# Recognizing an Acidic and Hydrophobic Surface on a Cytidine Deaminase

A surface that mixes charged and greasy groups poses a double problem: a binder must cover the hydrocarbon while leaving the polar groups with suitable partners. This site, on a cytidine deaminase from an unclassified member of the Armatimonadota, combined a helix bearing glutamates, leucines and an arginine with an adjoining strand and the chain's amino terminus. The binder was a 79-residue miniprotein. All structures and binding effects described here were computed, not measured.

Target sequence: MPTSLELLELAAAASQRAYAPYSNYQVGACILTESGEIFSGANIENISYGATICAERTAIAVMRAAGNHRIRTIAVHTPDQGWPCGICLQTIAEFVIDADSTKIVVPSLNGFIERSLRELAPHLWSSDLVKKK

Starting binder sequence: GEEEERQAALQRLENIKNLVPYVIKNQKSLTKKKIKSIKDKFKSMEKKVLDLAINKGDFEGAHQEMDKFIIEFYDIVFN

Computed backbone of the complex, before any changes:
Amino acid sequence: MPTSLELLELAAAASQRAYAPYSNYQVGACILTESGEIFSGANIENISYGATICAERTAIAVMRAAGNHRIRTIAVHTPDQGWPCGICLQTIAEFVIDADSTKIVVPSLNGFIERSLRELAPHLWSSDLVKKK
Amino acid sequence: GEEEERQAALQRLENIKNLVPYVIKNQKSLTKKKIKSIKDKFKSMEKKVLDLAINKGDFEGAHQEMDKFIIEFYDIVFN
Repeated sequence: MPTSLELLELAAAASQRAYAPYSNYQVGACILTESGEIFSGANIENISYGATICAERTAIAVMRAAGNHRIRTIAVHTPDQGWPCGICLQTIAEFVIDADSTKIVVPSLNGFIERSLRELAPHLWSSDLVKKK
Repeated sequence: GEEEERQAALQRLENIKNLVPYVIKNQKSLTKKKIKSIKDKFKSMEKKVLDLAINKGDFEGAHQEMDKFIIEFYDIVFN
């Protein structure tokens, strides 16, 4: 079973495949599934930034195309050690078993920082608007 | 200090040593040729890392060799 640091190493390698000619902001992602498979992806930047596909969603697309998988850990390598955005967090949330156990890993000064999906997105999964339907 | 840096490099090497067979097992389409290439590259990197970290105290060099291997490994496995 790969460690969080090992997944982040693979995410860093994946970032070398990023298409980011406009920002030079290369991001890679590496998913460890609940059943132990590994999937990866890198961001695909567009001149119209609204059409950009983030590394996390690229990796999830590859994972989903391969089968009915659930995310145990997703490592994301960014130049500035940023956390996934709201769209990416919502996309991750679609494919987890448990938000408290699913880990999101990013680089830090001395290795990595790890947070549960619940910690990063405590309110993405419930909405009073959904209940009104 | 120096001993902490050596142990960090050696721990990273051990982590990579465990990662390689795991990824190979979970990549269904790897050919025998690609698997051999990965194993040969790992052995070459391991030898260099041990010499740099243990005999020369060159931890930056050891990490650079491990970085080079991880990129090559990724490219062989995932394209």

From the binder's first helix, Arg12 formed a salt bridge with target Glu9, while Asn15, Leu19 and Tyr22 lay against the target's amino-terminal region. From its third helix, Tyr74 hydrogen-bonded to target Ser40, and Asp75 paired with target Arg17. Each step tested one mutation against the baseline, the best design up to that point.

## Step 1: V23W

V23W sharply lowered predicted affinity. Binder Val23, in the first helix, had only grazed target Leu10 and Ile38, and with tryptophan there the complex could not be modelled reliably. The indole probably needed more room than this position offered. The baseline kept valine.

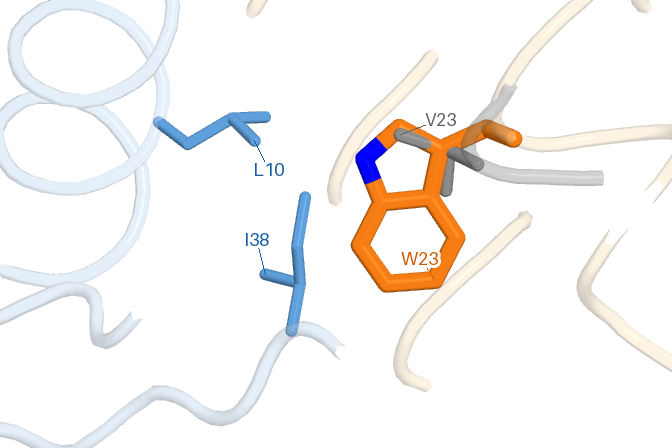
The V23W site with target Leu10 and Ile38, showing the old side chain in gray, the new one in orange and target residues in blue. Only one of the repeated predictions is pictured each time, with dashes for its possible hydrogen bonds; the description keeps to bonds found in a majority of the models.

## Step 2: N15W

The N15W variant was predicted to engage the target less strongly than the baseline did. Binder Asn15 had rested against target Glu6. Tryptophan reached Leu5 as well, but binder Leu19 lost its contact with target Pro2. The ring may have gained surface at the expense of neighboring packing, and it was not retained.

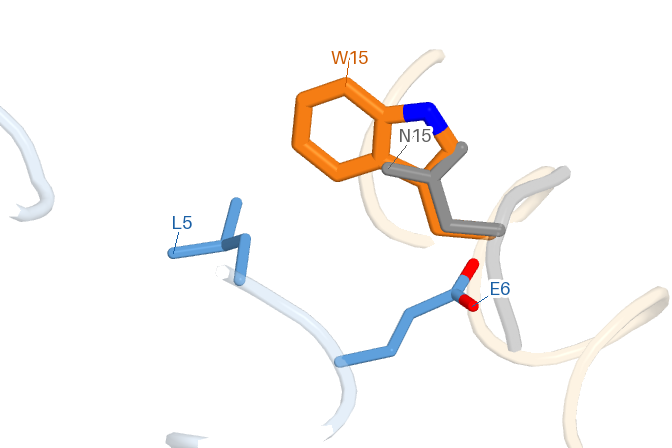
The N15W site with target Leu5 and Glu6.

## Step 3: D75Q

For D75Q, computed affinity was lower than the baseline's. Neutral glutamine lost the salt bridge from binder Asp75 to target Arg17 and found no stable partner. Binder Tyr74 gained contact with Arg17, but this apparently could not replace the charge pair. Aspartate stayed.

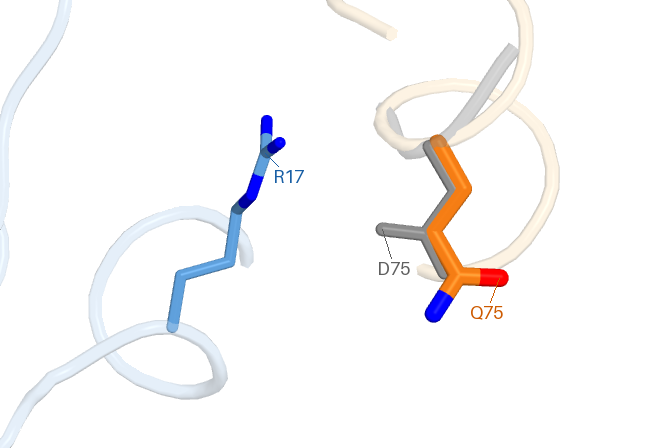
The D75Q site with target Arg17.

## Step 4: N15R

Introducing N15R gave tighter predicted binding. Arginine preserved the contact with target Glu6 and extended to Leu5, as tryptophan had. Its flexible chain, however, ended in a positive charge, which plausibly suited the neighborhood of target Glu6 and Glu9. This variant became the baseline.

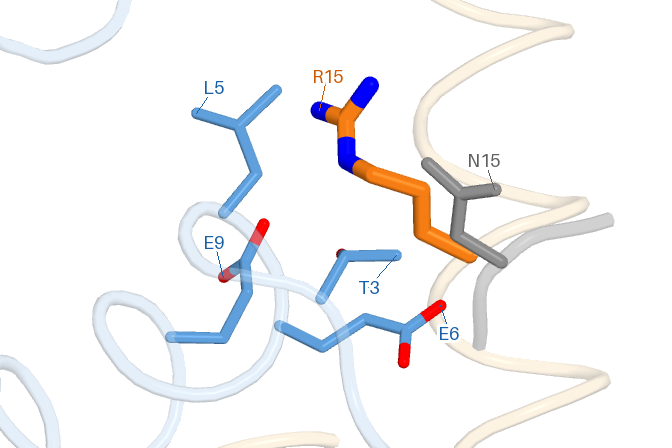
The N15R site with target Thr3, Leu5, Glu6 and Glu9.

## Step 5: R15Y

With R15Y, the complex was expected to form much less readily. Tyrosine touched the same target residues as arginine, Leu5 and Glu6, so the contacts alone did not explain the loss. Exchanging a flexible cation for a rigid, neutral ring beside acidic residues was a likely cause. Arginine remained.

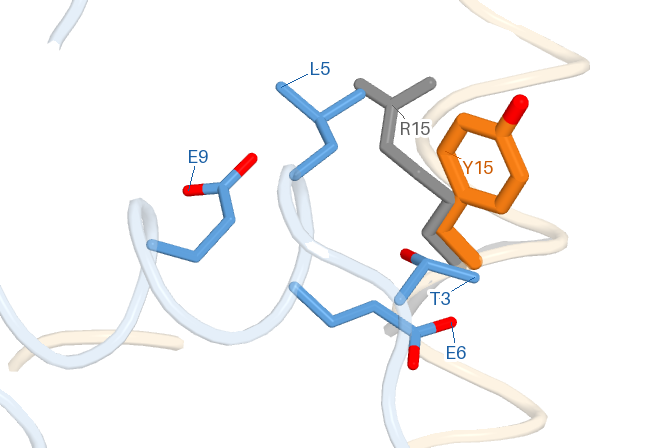
The R15Y site with target Thr3, Leu5, Glu6 and Glu9.

## Step 6: R15Q

R15Q reduced the modelled affinity. Glutamine still met target Glu6 but no longer reached Leu5, and binder Asp67 now sat close to the like charge of target Glu9. Arginine, the only cation tried here, had outperformed both amides and both aromatics, suggesting that charge mattered alongside reach. It was kept.

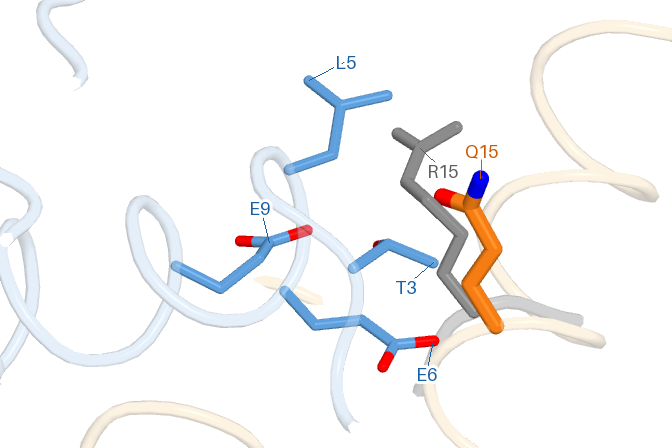
The R15Q site with target Thr3, Leu5, Glu6 and Glu9.

## Step 7: N26D

The N26D variant bound more strongly than the baseline in the prediction. Binder Asn26, late in the first helix, had merely brushed target Gly36. Aspartate lay against Glu37 and formed a hydrogen bond with the backbone of Ile38. A carboxylate is a good acceptor for a backbone NH, and that bond seemingly outweighed any repulsion from the nearby glutamate. The mutation was carried forward.

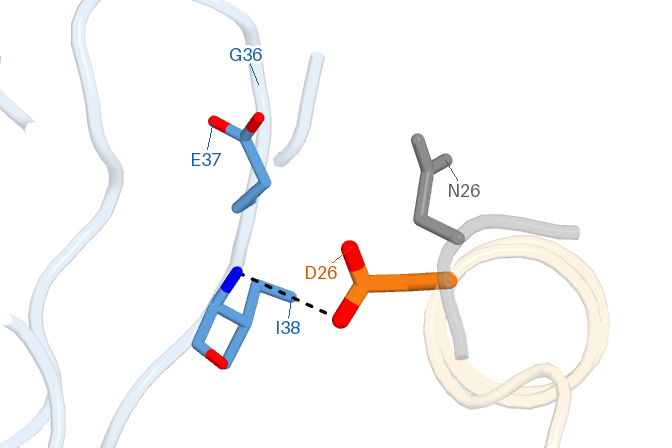
The N26D site with target Gly36, Glu37 and Ile38.

## Step 8: Y22F

For Y22F, predicted affinity fell far below the baseline's. Phenylalanine preserved the ring's contacts with target Met1, Pro2 and Ile38, and binder Leu19 regained contact with Pro2. Without the hydroxyl, however, the hydrogen bond to the backbone of target Gly36 disappeared. That bond probably supplied an anchor that packing could not, and tyrosine was retained.

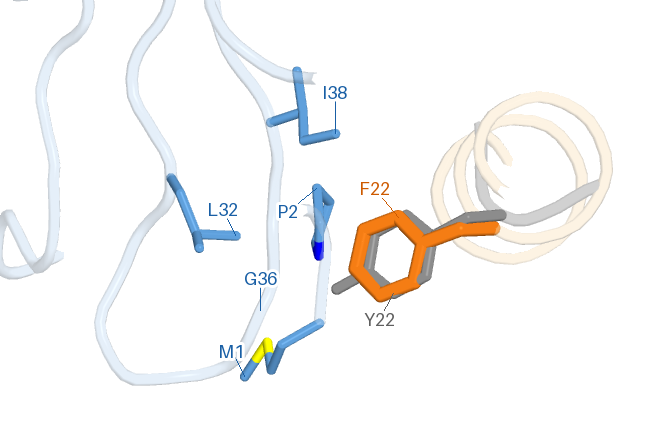
The Y22F site with target Met1, Pro2, Leu32, Gly36 and Ile38.

## Step 9: Q27E

Introducing Q27E loosened the computed binding. Binder Gln27, in the loop after the first helix, had lightly touched target Ile38, whereas glutamate made no lasting contact. A further negative charge near binder Asp26 and target Glu37 may have been unwelcome, and glutamate also lacks the amide's hydrogen-bond donor. The baseline was unchanged.

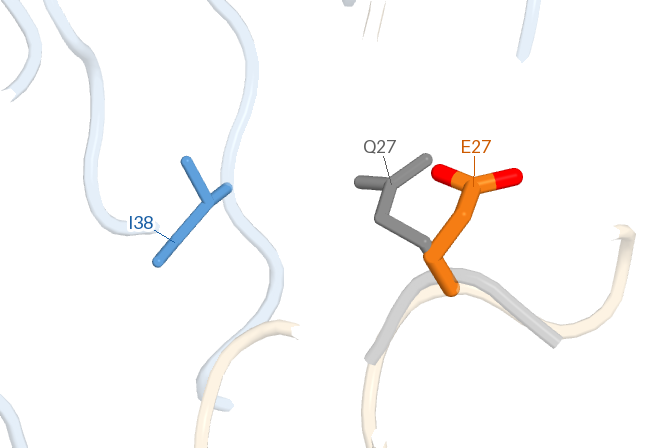
The Q27E site with target Ile38.

## Step 10: R12N

With R12N, the complex was predicted to form far less readily. Binder Arg12 had both lain against target Glu9 and formed a salt bridge with it. The variant yielded no trustworthy binding arrangement, presumably because short, neutral asparagine could supply neither the reach nor the charge. Arginine stayed.

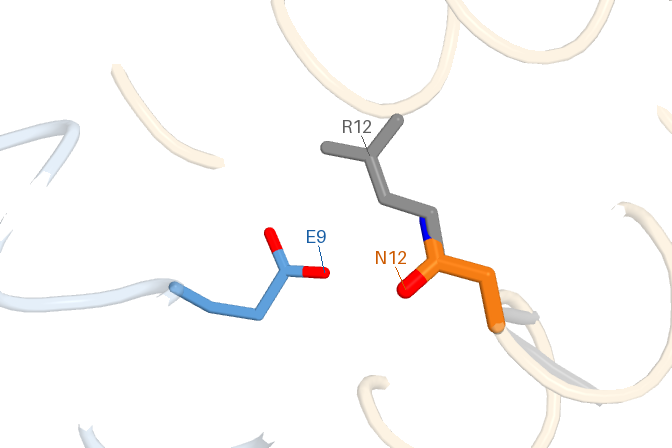
The R12N site with target Glu9, with the variant laid onto the earlier design's pose.

## Step 11: L19S

L19S greatly lowered the expected affinity. Binder Leu19, midway along the first helix, had nestled against target Glu6 and Leu10. With serine, the binder's placement became uncertain. So small and polar a side chain would probably leave that hydrophobic contact unfilled, and leucine was kept.

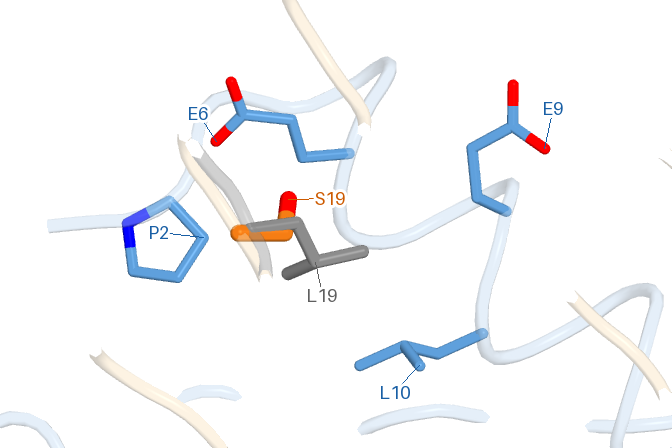
The L19S site with target Pro2, Glu6, Glu9 and Leu10, with the variant superimposed on the earlier design's pose.

## Step 12: I70M

The I70M variant was modelled as engaging the target more strongly than the baseline did. Binder Ile70, in the third helix, had contacted target Glu9. Methionine maintained that contact and added Leu10. Its longer, unbranched chain could evidently reach hydrophobic surface that isoleucine had missed. This variant became the baseline.

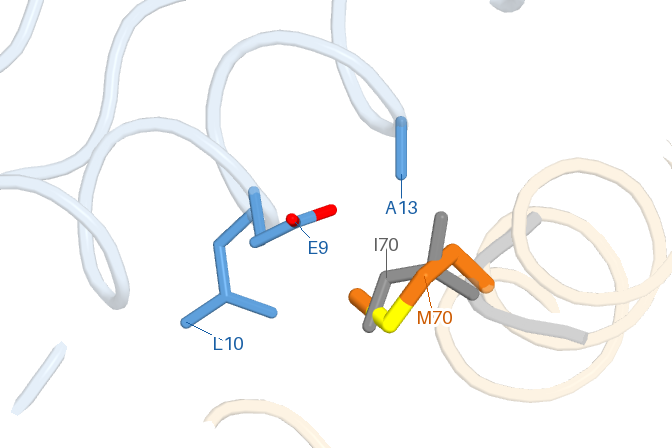
The I70M site with target Glu9, Leu10 and Ala13.

## Step 13: L19Y

For L19Y, computed affinity was much lower than the baseline's. Binder Leu19 had been fitting against target Pro2, Glu6 and Leu10, and tyrosine left no dependable model of the complex. Taken with the serine result, this suggested a snug, nonpolar space that suited neither a small alcohol nor a bulky phenol. Leucine remained.

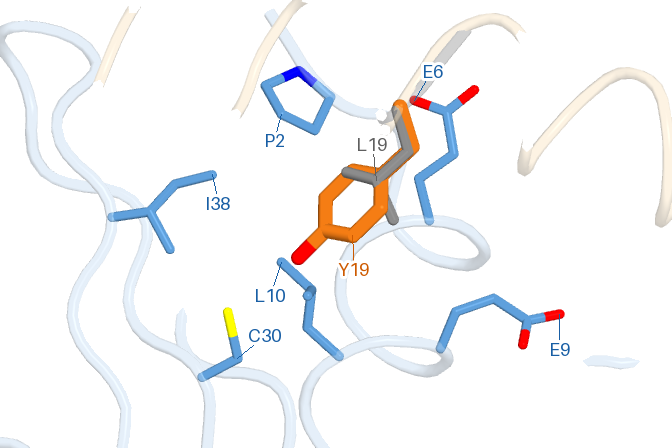
The L19Y site with target Pro2, Glu6, Glu9, Leu10, Cys30 and Ile38, with the variant placed in the earlier design's pose.

## Step 14: Y22F

Introducing Y22F, this time alongside binder Met70, gave looser predicted binding. The ring still touched target Pro2 and Ile38 but lost Met1, and the hydrogen bond to the Gly36 backbone was again absent. The penalty was less severe than before, yet both backgrounds pointed to the value of the hydroxyl. Tyrosine stayed.

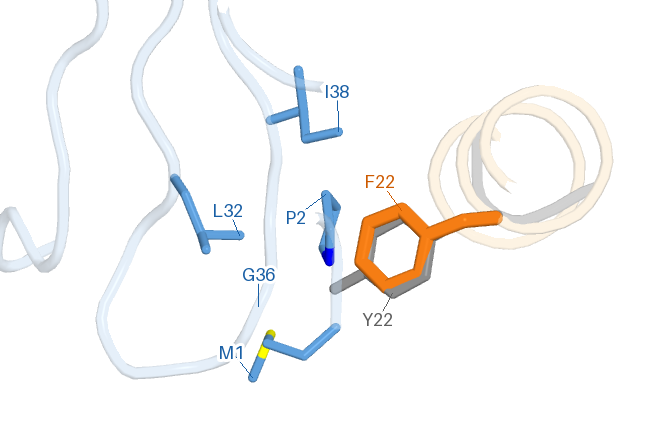
The Y22F site with target Met1, Pro2, Leu32, Gly36 and Ile38.

## Step 15: N79W

With N79W, the complex was expected to form about as readily as before. The binder's terminal Asn79 had only skimmed target Arg17. Tryptophan settled against that arginine, and binder Phe78 gained packing with target Ile38. Contacts at a mobile chain end may be worth little, and the mutation was not adopted.

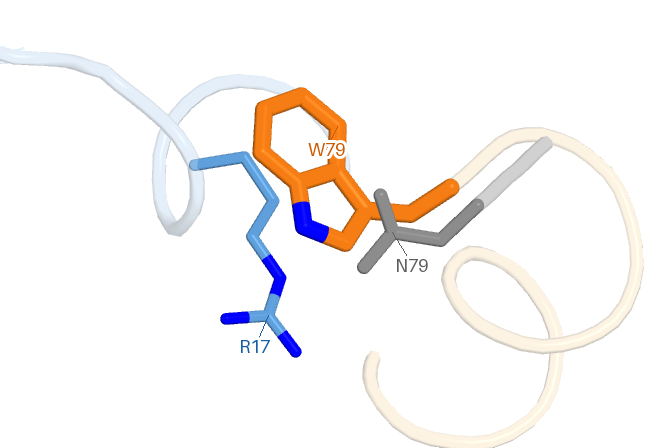
The N79W site with target Arg17.

## Step 16: F78L

F78L left predicted affinity essentially unchanged. Binder Phe78, at the end of the third helix, had made glancing contact with target Leu10, Ile38 and Ser40. Leucine fitted more closely against Leu10 and Ile38, but a hydrogen bond that binder Gln27 had by then formed with the Ile38 backbone was lost. The effects may have cancelled, and phenylalanine was retained.

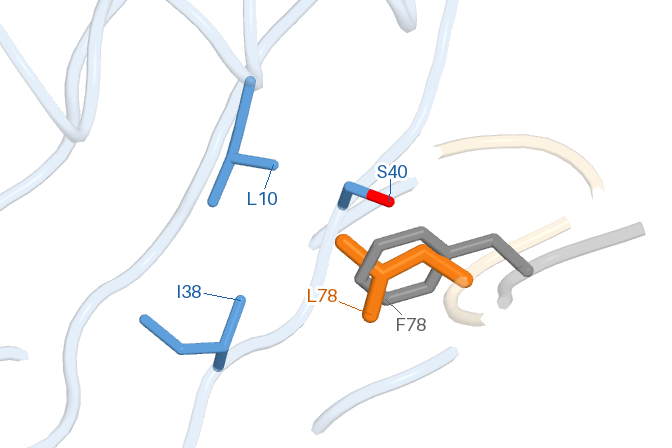
The F78L site with target Leu10, Ile38 and Ser40.

## The final design

The best design combined N15R, N26D and I70M. It was predicted to bind far better than the starting sequence, and its interface was modelled with confidence. In that model, binder Arg15 joined Arg12 in forming a salt bridge with target Glu9.

Final binder sequence: GEEEERQAALQRLERIKNLVPYVIKDQKSLTKKKIKSIKDKFKSMEKKVLDLAINKGDFEGAHQEMDKFMIEFYDIVFN

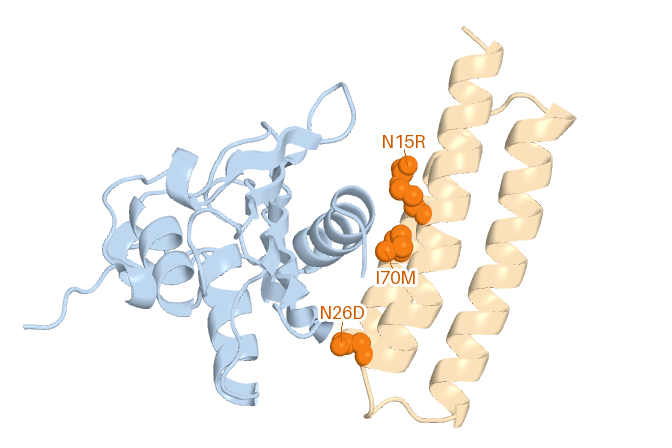
The whole final complex, with the target in pale blue, the binder in pale orange and side chains that differ from the start as orange spheres.

## What the target asked of a binder

The predictions favored complementary charges along the target helix: long cations at binder positions 12 and 15, facing target Glu6 and Glu9, and an acid at 75, facing target Arg17. Around target Leu10, they favored aliphatic side chains of fitting size, with leucine at binder position 19, methionine at 70 and the small valine at 23.

Near the target strand, they favored hydrogen bonds to the backbone, from binder Tyr22 to Gly36 and from binder Asp26 and Gln27 to Ile38. Binder Tyr74 also covered target Ala13 and Ala14 and bonded to Ser40, although no mutation tested its contribution.

The predictions argued against large aromatics at binder positions 15, 19 and 23, serine at 19, an acid at 27, removal of the Tyr22 hydroxyl and neutralization of the salt bridges. Positions 78 and 79 tolerated the substitutions tried, but closer packing there brought no computed gain.